# Nanobody interface notes: a LuxR-type HTH domain

The target is an HTH luxR-type domain-containing protein from unclassified Candidatus Gastranaerophilales, possibly one domain of a longer chain. Its binding site poses a mixed chemical problem. Greasy side chains (I31, I83, F98, Y99) lie among charged ones (E34, R65, E80, R84), and part of the surface is a loop and a chain end that offer exposed backbone. A binder has to cover the greasy parts without stranding charges, and satisfy the polar parts without giving up too much contact.

Whether a swap strengthens, weakens or leaves binding unchanged is judged by computation, and the structures are computed too; nothing here is measured.

Target sequence: MLGHEITNVKRENSKSILTGRELEYLSLASIGCENKMIGTILTVSKATVKKTFETVFVKLHARNRAHAVTIAFVHNILSEEIIRNITDKYSEKLQKYFYQD

Starting nanobody: QVQLVESGGGLVQAGGSLRLSCAASGFTSSIFVVRWYRQAPGKEREWVAAIIIAVGITYYADSVKGRFTISRDNAKNTVYLQMNSLKPEDTAVYYCNVLAAGPDDSTENYWGQGTQVTVSA

Modelled complex:
Amino acid sequence: MLGHEITNVKRENSKSILTGRELEYLSLASIGCENKMIGTILTVSKATVKKTFETVFVKLHARNRAHAVTIAFVHNILSEEIIRNITDKYSEKLQKYFYQD
Amino acid sequence: QVQLVESGGGLVQAGGSLRLSCAASGFTSSIFVVRWYRQAPGKEREWVAAIIIAVGITYYADSVKGRFTISRDNAKNTVYLQMNSLKPEDTAVYYCNVLAAGPDDSTENYWGQGTQVTVSA
């Protein structure tokens, strides 16, 4: 029932709350990746990760990362399908750097 | 108080099966990932499998793909490792590891005591 249509229709929203890239950051946070690990997976600096989350917190009216993840789930900004798509996209790096150690 | 209890280890002949359990209790924050590691005598600990608790996505080391299956029962706060087609080289102490939320957006690793798996020829 988790529909691939949700993933496929996100680009049609002219009023997207989060960008596709911001969703990647938040998805990785939701599975327990810290800023350094997110930087490794997305090939960006730890400073860029921190700045991106500051932007995400403003957009979601979130106090912190855990609050941002909760808000995103409640409002269907994040979902099991979105997290699955993102973790599949980065599966080789996640297996190499996050799950193995 | 946080506790991780592994169980299900034992002695089994090659080709046999075992199911390991990791029961988690006392966690007050989110559990992100549960992993299984193993350590044979004189060797370094190696990762075996992982499950992302929120979504149920699983990953496996190449040496166990197709033989081992990690799964969860969120109602019981328990993760399982089904081990089929066991080989003598699977002999090791198997450890459950839980990655959970810590303070200030940090994460914390928790380790169980380990359960011995011995596979005879």
């Amino acid at each position: 029932m988790l529909g691939h249509e949700i993933t496929n229709v996100k680009r049609e929203n002219s009023k997207s709350i989060l960008t596709g890239r911001e969703l990647e950051y938040l998805s990785l946070a939701s599975i327990g990746c810290e800023n350094k690990m997110i930087g490794t997976i997305l090939t960006v600096s730890k400073a860029t990760v921190k700045k991106t989350f500051e932007t995400v917190f403003v957009k979601l009216h979130a106090r912190n990362r855990a609050h941002a993840v909760t808000i995103a789930f409640v409002h269907n900004i994040l979902s099991e399908e979105i997290i699955r798509n993102i973790t599949d996209k980065y599966s080789e790096k996640l297996q190499k750097y996050f799950y193995q150690d | 108080q946080v506790q991780l209890v592994e169980s299900g280890g034992g002695l089994v002949q090659a080709g046999g099966s075992l199911r390991l359990s990791c029961a988690a209790s006392g966690f007050t924050s989110s559990i992100f990932v549960v992993r299984w590691y193993r350590q044979a005598p004189g060797k370094e600990r190696e990762w075996v499998a992982a499950i992302i608790i929120a979504v149920g996505i699983t990953y496996y080391a190449d040496s166990v793909k197709g033989r081992f299956t990690i799964s969860r029962d969120n109602a019981k706060n328990t993760v399982y490792l089904q081990m089929n087609s066991l080989k003598p080289e699977d002999t090791a102490v198997y450890y459950c590891n839980v990655l959970a939320a810590g303070p200030d957006d940090s994460t914390e690793n928790y380790w169980g005591q380990g359960t011995q798996v011995t596979v005879s020829a």

## The starting interface

In the starting model, all three CDRs touch the target. In CDR1, F32 sits against target S30, I31 and G32, while V33 and R35 reach the chain end at F98 and Y99. In CDR2, A50, I52, V55, I57 and Y59 run from Y99 towards E80, I83, R84 and T87. In CDR3, L99 meets G32 and F98, D105 lies against R65, and T107 meets G32 and E34. Framework W47 adds contact with Y99 and Q100.

## CDR3 beside the G32–E34 loop

The first design carries T107H, and it is predicted to be deleterious. T107 touches target G32 and E34, with hydrogen bonds to E34 from both its backbone and its side chain. H107 still touches both residues and bonds to the backbone of G32, but both bonds to E34 are gone. That loss is a plausible reason for the drop. The starting design stays the incumbent.

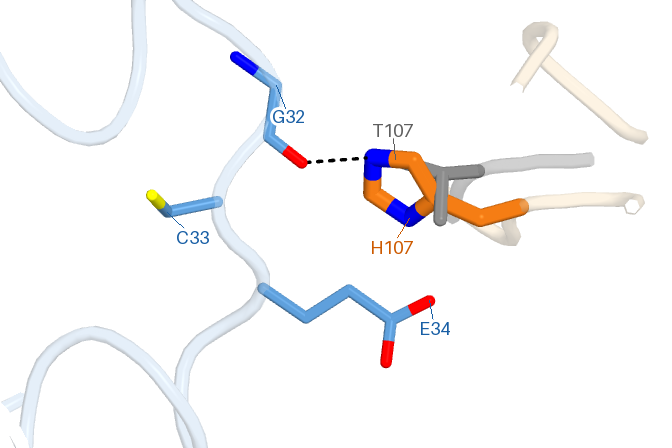
Close-up of T107H, with the old side chain in gray, the new one in orange and target residues G32, C33 and E34 in blue. Dashes in these pictures mark polar contacts in a single prediction; the description keeps to bonds found in a majority of the models.

## CDR2 across the helices

I57D comes next, and it is expected to reduce affinity sharply. I57 rests against target R84. An acid might seem a natural partner for that arginine, yet the model finds no dependable placement for D57, so its contacts can't be read. One possible cause is the loss of a nonpolar side chain that covers surface here. The incumbent is unchanged.

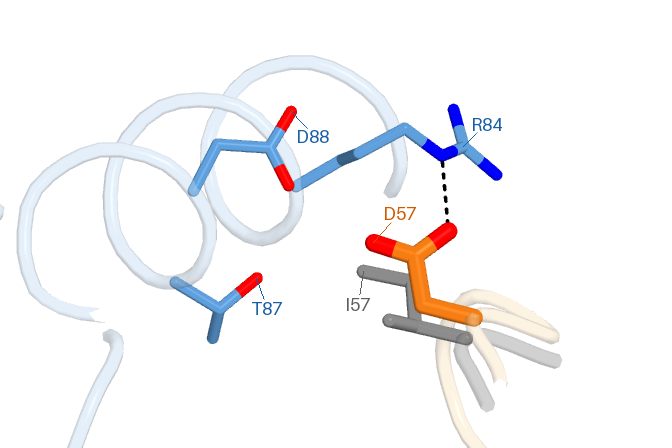
Close-up of I57D, with target residues R84, T87 and D88.

In the same loop, I52W far underperforms the incumbent in silico. I52 touches target I31 and Y99, a nonpolar pairing. Tryptophan is also nonpolar but much bulkier, and the modelled complex does not settle into a trustworthy arrangement. Size is the likeliest problem, though without reliable contacts this remains a guess. I52 is kept.

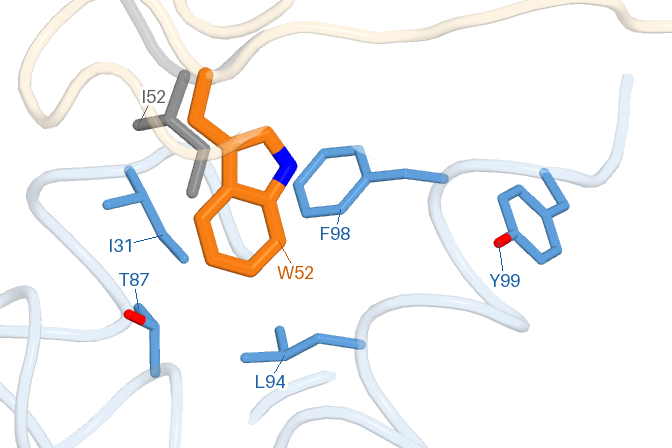
Close-up of I52W, with target residues I31, T87, L94, F98 and Y99.

## CDR1 over S30–G32, and its neighbours

F32Q replaces an aromatic ring with a polar amide, and the prediction is strongly deleterious. F32 covers target S30, I31 and G32. With Q32, no binding arrangement can be trusted, so there are no new contacts to compare. The loss of a large nonpolar group facing I31 is a reasonable inference. F32 stays.

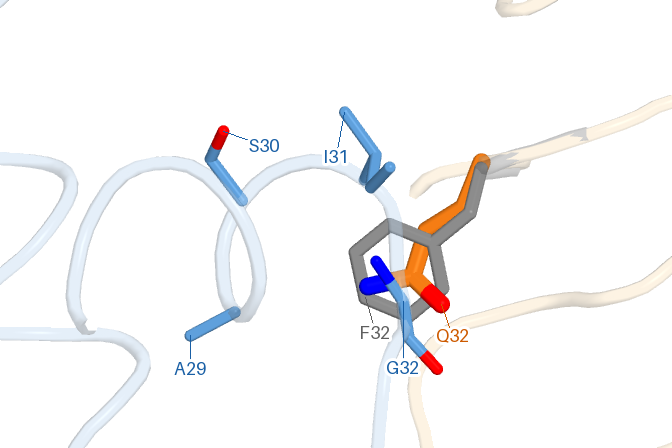
Close-up of F32Q, the variant laid onto the earlier design's pose, with target residues A29, S30, I31 and G32.

F32A keeps the position nonpolar but removes nearly all of its bulk. It too is expected to cost a great deal of affinity. Again the model gives no reliable placement, this time with a side chain that is greasy but tiny. Lost size is the probable cause, since alanine cannot cover what phenylalanine covers. The incumbent still carries F32.

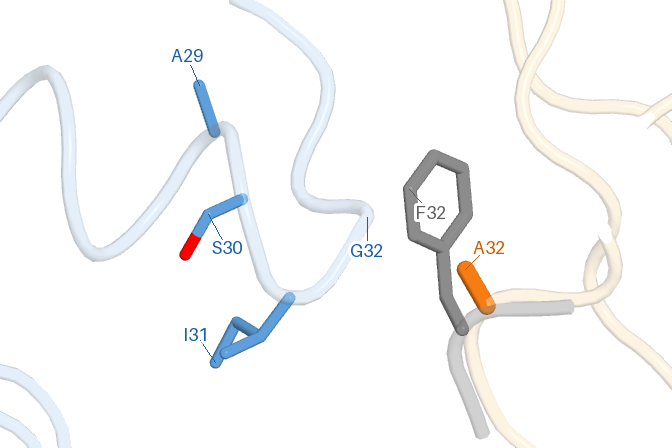
Close-up of F32A, with target residues A29, S30, I31 and G32.

A54I, in CDR2, is predicted to be beneficial. A54 has no steady contact with the target, whereas I54 touches target F73 and I83. The larger nonpolar side chain probably helps by covering nonpolar surface that alanine leaves open. This design becomes the incumbent, and I54 is carried forward.

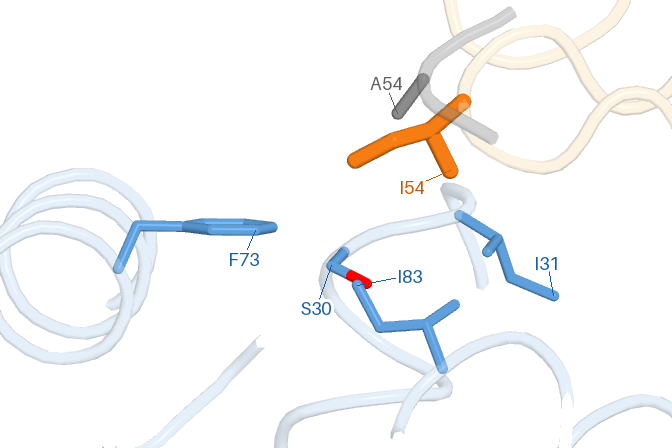
Close-up of A54I, with target residues S30, I31, F73 and I83.

I54L then tests a side chain of the same composition but different branching, and it underperforms in silico. L54 keeps the contact with target F73 but loses the one with I83. The two side chains are equally greasy, so shape is the more likely difference. I54 remains in the incumbent.

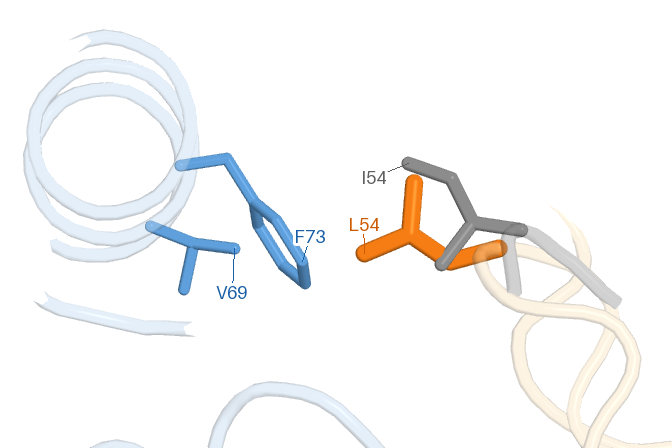
Close-up of I54L, the old binder laid onto the new pose, with target residues V69 and F73.

Back in CDR1, V33T is expected to enhance affinity. V33 touches target F98; T33 touches Y99 instead. The two side chains are close in size, but threonine adds a hydroxyl. Trading one aromatic neighbour for another does not clearly explain the gain, so the cause stays open. T33 joins I54 in the new incumbent.

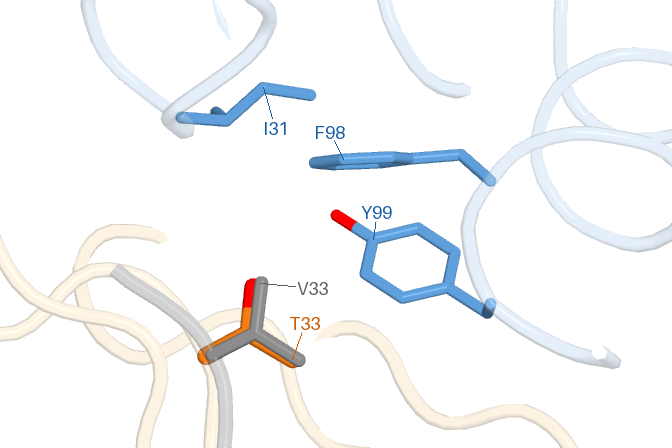
Close-up of V33T, with target residues I31, F98 and Y99.

## From E34 to the chain end

T107D returns to the CDR3 position beside target E34, and is predicted to be severely deleterious. T107 is neutral and makes hydrogen bonds to E34. D107 brings a negative charge towards that acid, and the model no longer yields a dependable arrangement. Repulsion between like charges is a sensible explanation, though no reliable contacts confirm it. T107 is retained.

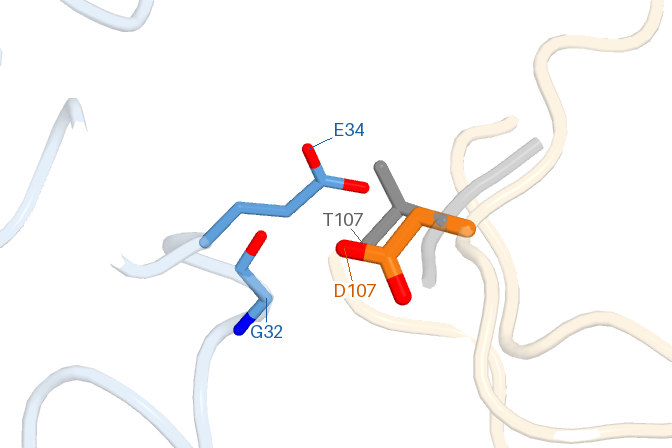
Close-up of T107D, the variant laid onto the earlier design's pose, with target residues G32 and E34.

L99K, also in CDR3, is predicted to be neutral. L99 touches target G32 and F98; K99 gives up G32 but still lies against F98. Small exchanges appear elsewhere, including a new contact between binder T33 and F98. Lysine's long hydrocarbon stretch may be enough to replace leucine here. With no predicted advantage, the swap is not adopted.

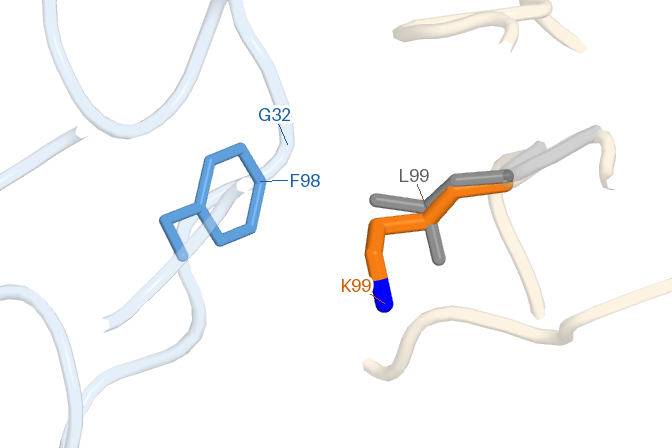
Close-up of L99K, with target residues G32 and F98.

A50G removes a single methyl group from CDR2, and the model expects it to reduce affinity. A50 touches target Y99; G50 has no steady contact. Binder T33 also loses its contact with Y99, and Y59 its contact with S91. Losing nonpolar contact with the Y99 ring probably contributes. A50 stays in the incumbent.

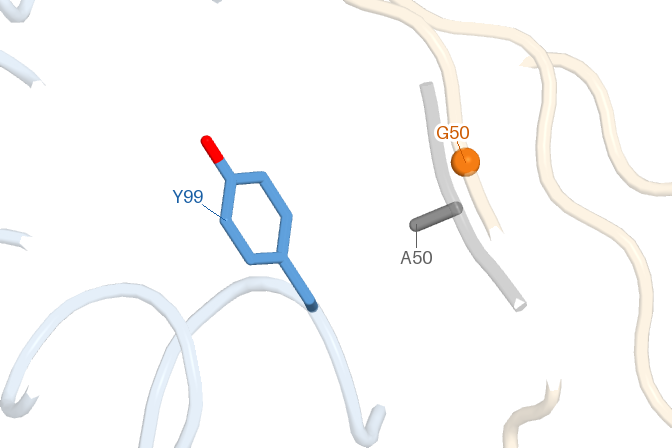
Close-up of A50G, with target residue Y99.

F32W takes CDR1 position 32 to a larger aromatic, and it outperforms the incumbent in silico. W32 keeps every contact F32 had with target S30, I31 and G32, and adds A66 and V69. Nearby, the side chain of T33 now bonds to the backbone of I31, V55 gains F73, and the bond from Y37 moves from the backbone of D101 to that of Y99. T33 and R35 lose their contacts with Y99. The extra nonpolar reach of tryptophan is a likely source of the gain, which also fits the poor predictions for glutamine and alanine here. The new incumbent carries I54, T33 and W32.

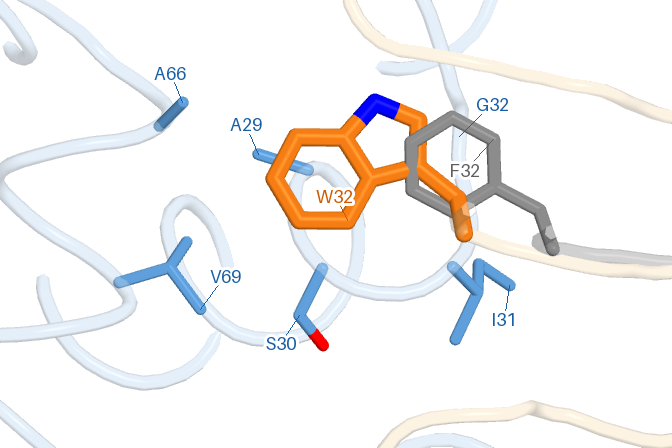
Close-up of F32W, with target residues A29, S30, I31, G32, A66 and V69.

## Around R65 and its surroundings

D105L puts a greasy side chain opposite a target arginine, and is predicted to be strongly deleterious. D105 lies against R65, and its side chain bonds to the R65 backbone. L105 still touches R65, adds F57 and makes a hydrogen bond from its own backbone to R65, so contact is not what is missing. The lost negative charge beside a positive residue is the better candidate. D105 stays.

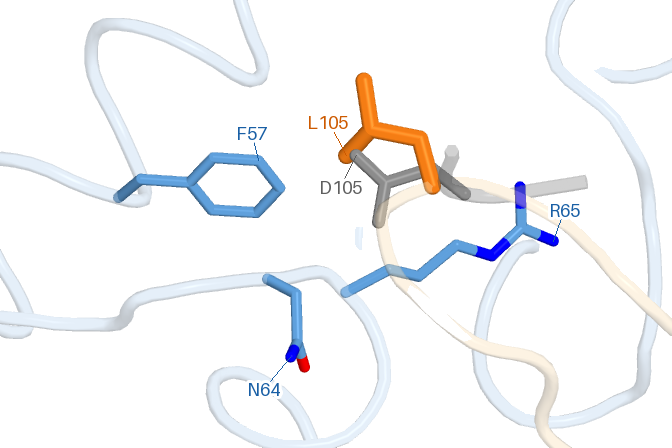
Close-up of D105L, with target residues F57, N64 and R65.

T107R tries a long, positive side chain near target E34, and it falls far behind the incumbent in silico. R107 keeps its contacts with G32 and E34 and its bond to the G32 backbone, and it forms a salt bridge with D101. However, the whole pose shifts. The T107 backbone bond to E34 disappears, as do the bonds from R35 to the F98 backbone and from Y37 to the Y99 backbone, along with the A50 contact with Y99. The bulkier side chain may force this rearrangement, which one new salt bridge does not appear to repay. T107 is kept.

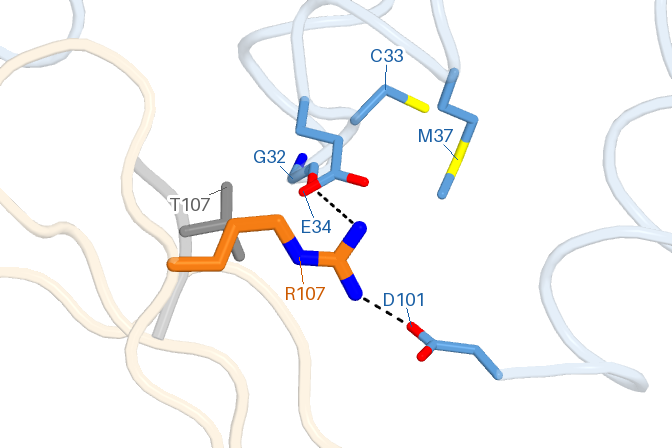
Close-up of T107R, with target residues G32, C33, E34, M37 and D101.

D105Y swaps the acid for a large aromatic, and a large loss of affinity is expected. Y105 leaves R65 and lies instead against target N35, K50, F53 and F57. Binder T107 gains a hydrogen bond to R65 but loses its backbone bond and its contact with E34. As with leucine, new contacts do not make up for the change, and the missing negative charge fits both results. D105 remains.

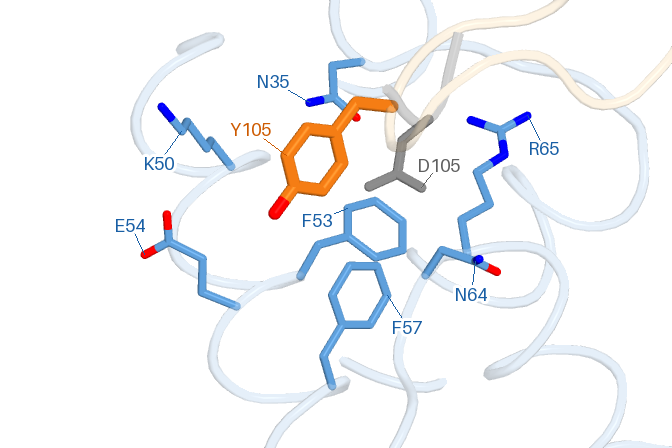
Close-up of D105Y, with target residues N35, K50, F53, E54, F57, N64 and R65.

T33L makes CDR1 position 33 larger and fully nonpolar, and is predicted to be deleterious. T33 bonds through its side chain to the backbone of target I31. L33 cannot make that bond, though it touches F98 and Y99, and R35 regains contact with Y99. The lost polar interaction may outweigh the added greasy contact. The incumbent keeps T33.

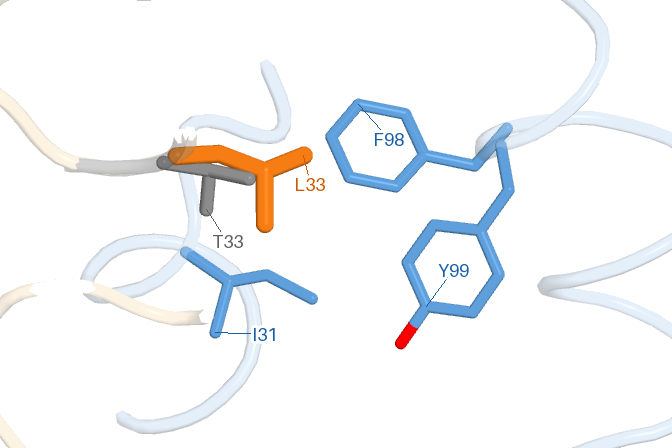
Close-up of T33L, with target residues I31, F98 and Y99.

D105S replaces the acid with a small, neutral, polar side chain, and it underperforms in silico, though by less than leucine or tyrosine. S105 still touches target R65 but loses the bond to its backbone. Serine is polar but uncharged, so the result again fits a preference for negative charge beside R65. D105 is retained.

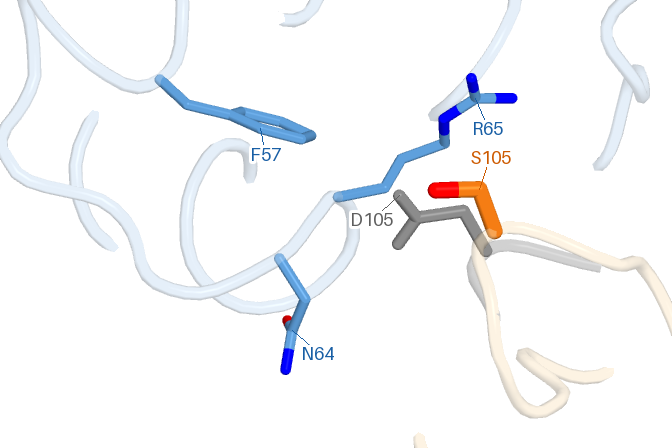
Close-up of D105S, with target residues F57, N64 and R65.

A101D places a charge in CDR3 near target A66, and the predicted effect is strongly deleterious. Both A101 and D101 graze A66 only lightly. Elsewhere, V55 loses I83 and T107 loses its contact with E34, while L99 gains G32. A charge beside a nonpolar alanine is a plausible handicap, but these modest contact changes do not explain so large a drop. A101 stays.

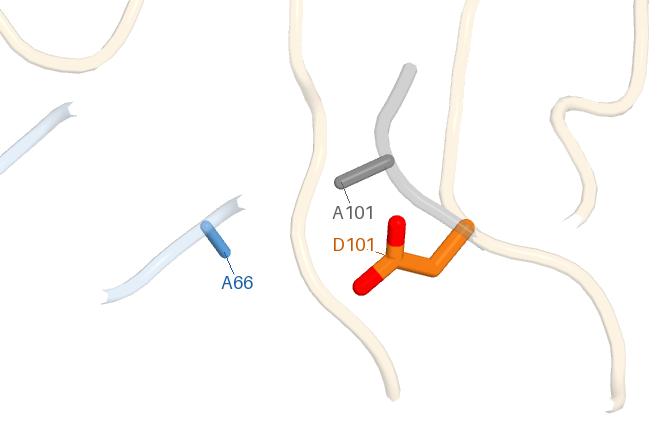
Close-up of A101D, with target residue A66.

## The complete interface

The best design overall carries three swaps from the start: A54I, V33T and F32W. It is predicted to bind far better than the starting nanobody, and its modelled interface is well defined.

Final nanobody: QVQLVESGGGLVQAGGSLRLSCAASGFTSSIWTVRWYRQAPGKEREWVAAIIIIVGITYYADSVKGRFTISRDNAKNTVYLQMNSLKPEDTAVYYCNVLAAGPDDSTENYWGQGTQVTVSA

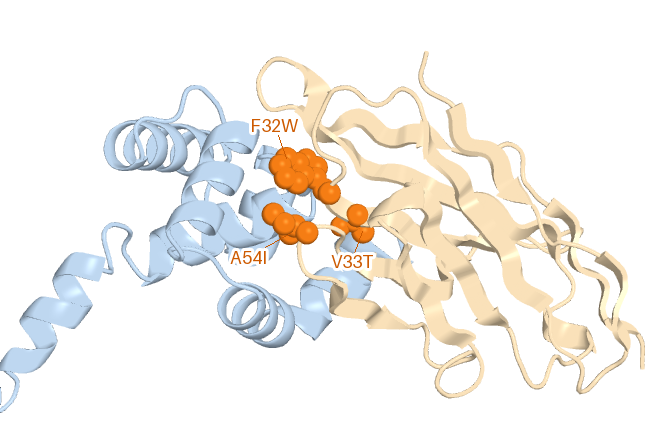
The whole final complex, with the target in pale blue, the binder in pale orange and the side chains that differ from the start as orange spheres.

## What this target wants from a binder

The predictions favor a large aromatic at position 32, covering target S30, I31 and G32. Tryptophan, which also reaches A66 and V69, is preferred to phenylalanine; glutamine and alanine are best avoided. At position 33, they favor threonine over both valine and leucine. Its bond to the I31 backbone may matter, but it appears only in the model with W32, so it cannot explain the earlier gain from V33T.

In CDR2, the predictions favor nonpolar side chains of fitting size. Isoleucine at 54 does better than alanine or leucine, and alanine at 50 better than glycine. I52 and I57 are worth keeping: tryptophan at 52 and aspartate at 57 both look costly, although neither gives a model clear enough to show why.

In CDR3, position 105 calls for aspartate beside target R65. Leucine, tyrosine and serine all do worse, even where they gain or keep contacts. Position 107 suits threonine, a small, neutral side chain beside G32 and E34; histidine, aspartate and arginine all lose ground, so charge alone does not decide it. Position 99 is more forgiving, with leucine and lysine predicted to be equivalent. An acid at 101 is best avoided.

R35, Y37, W47, V55 and Y59 also touch the target in the final model. None of them is varied here, so their importance remains untested even in silico. The broader lesson is that adding contacts is not enough: the predictions favor greasy cover over the helices, negative charge at R65, and a compact, neutral fit beside E34.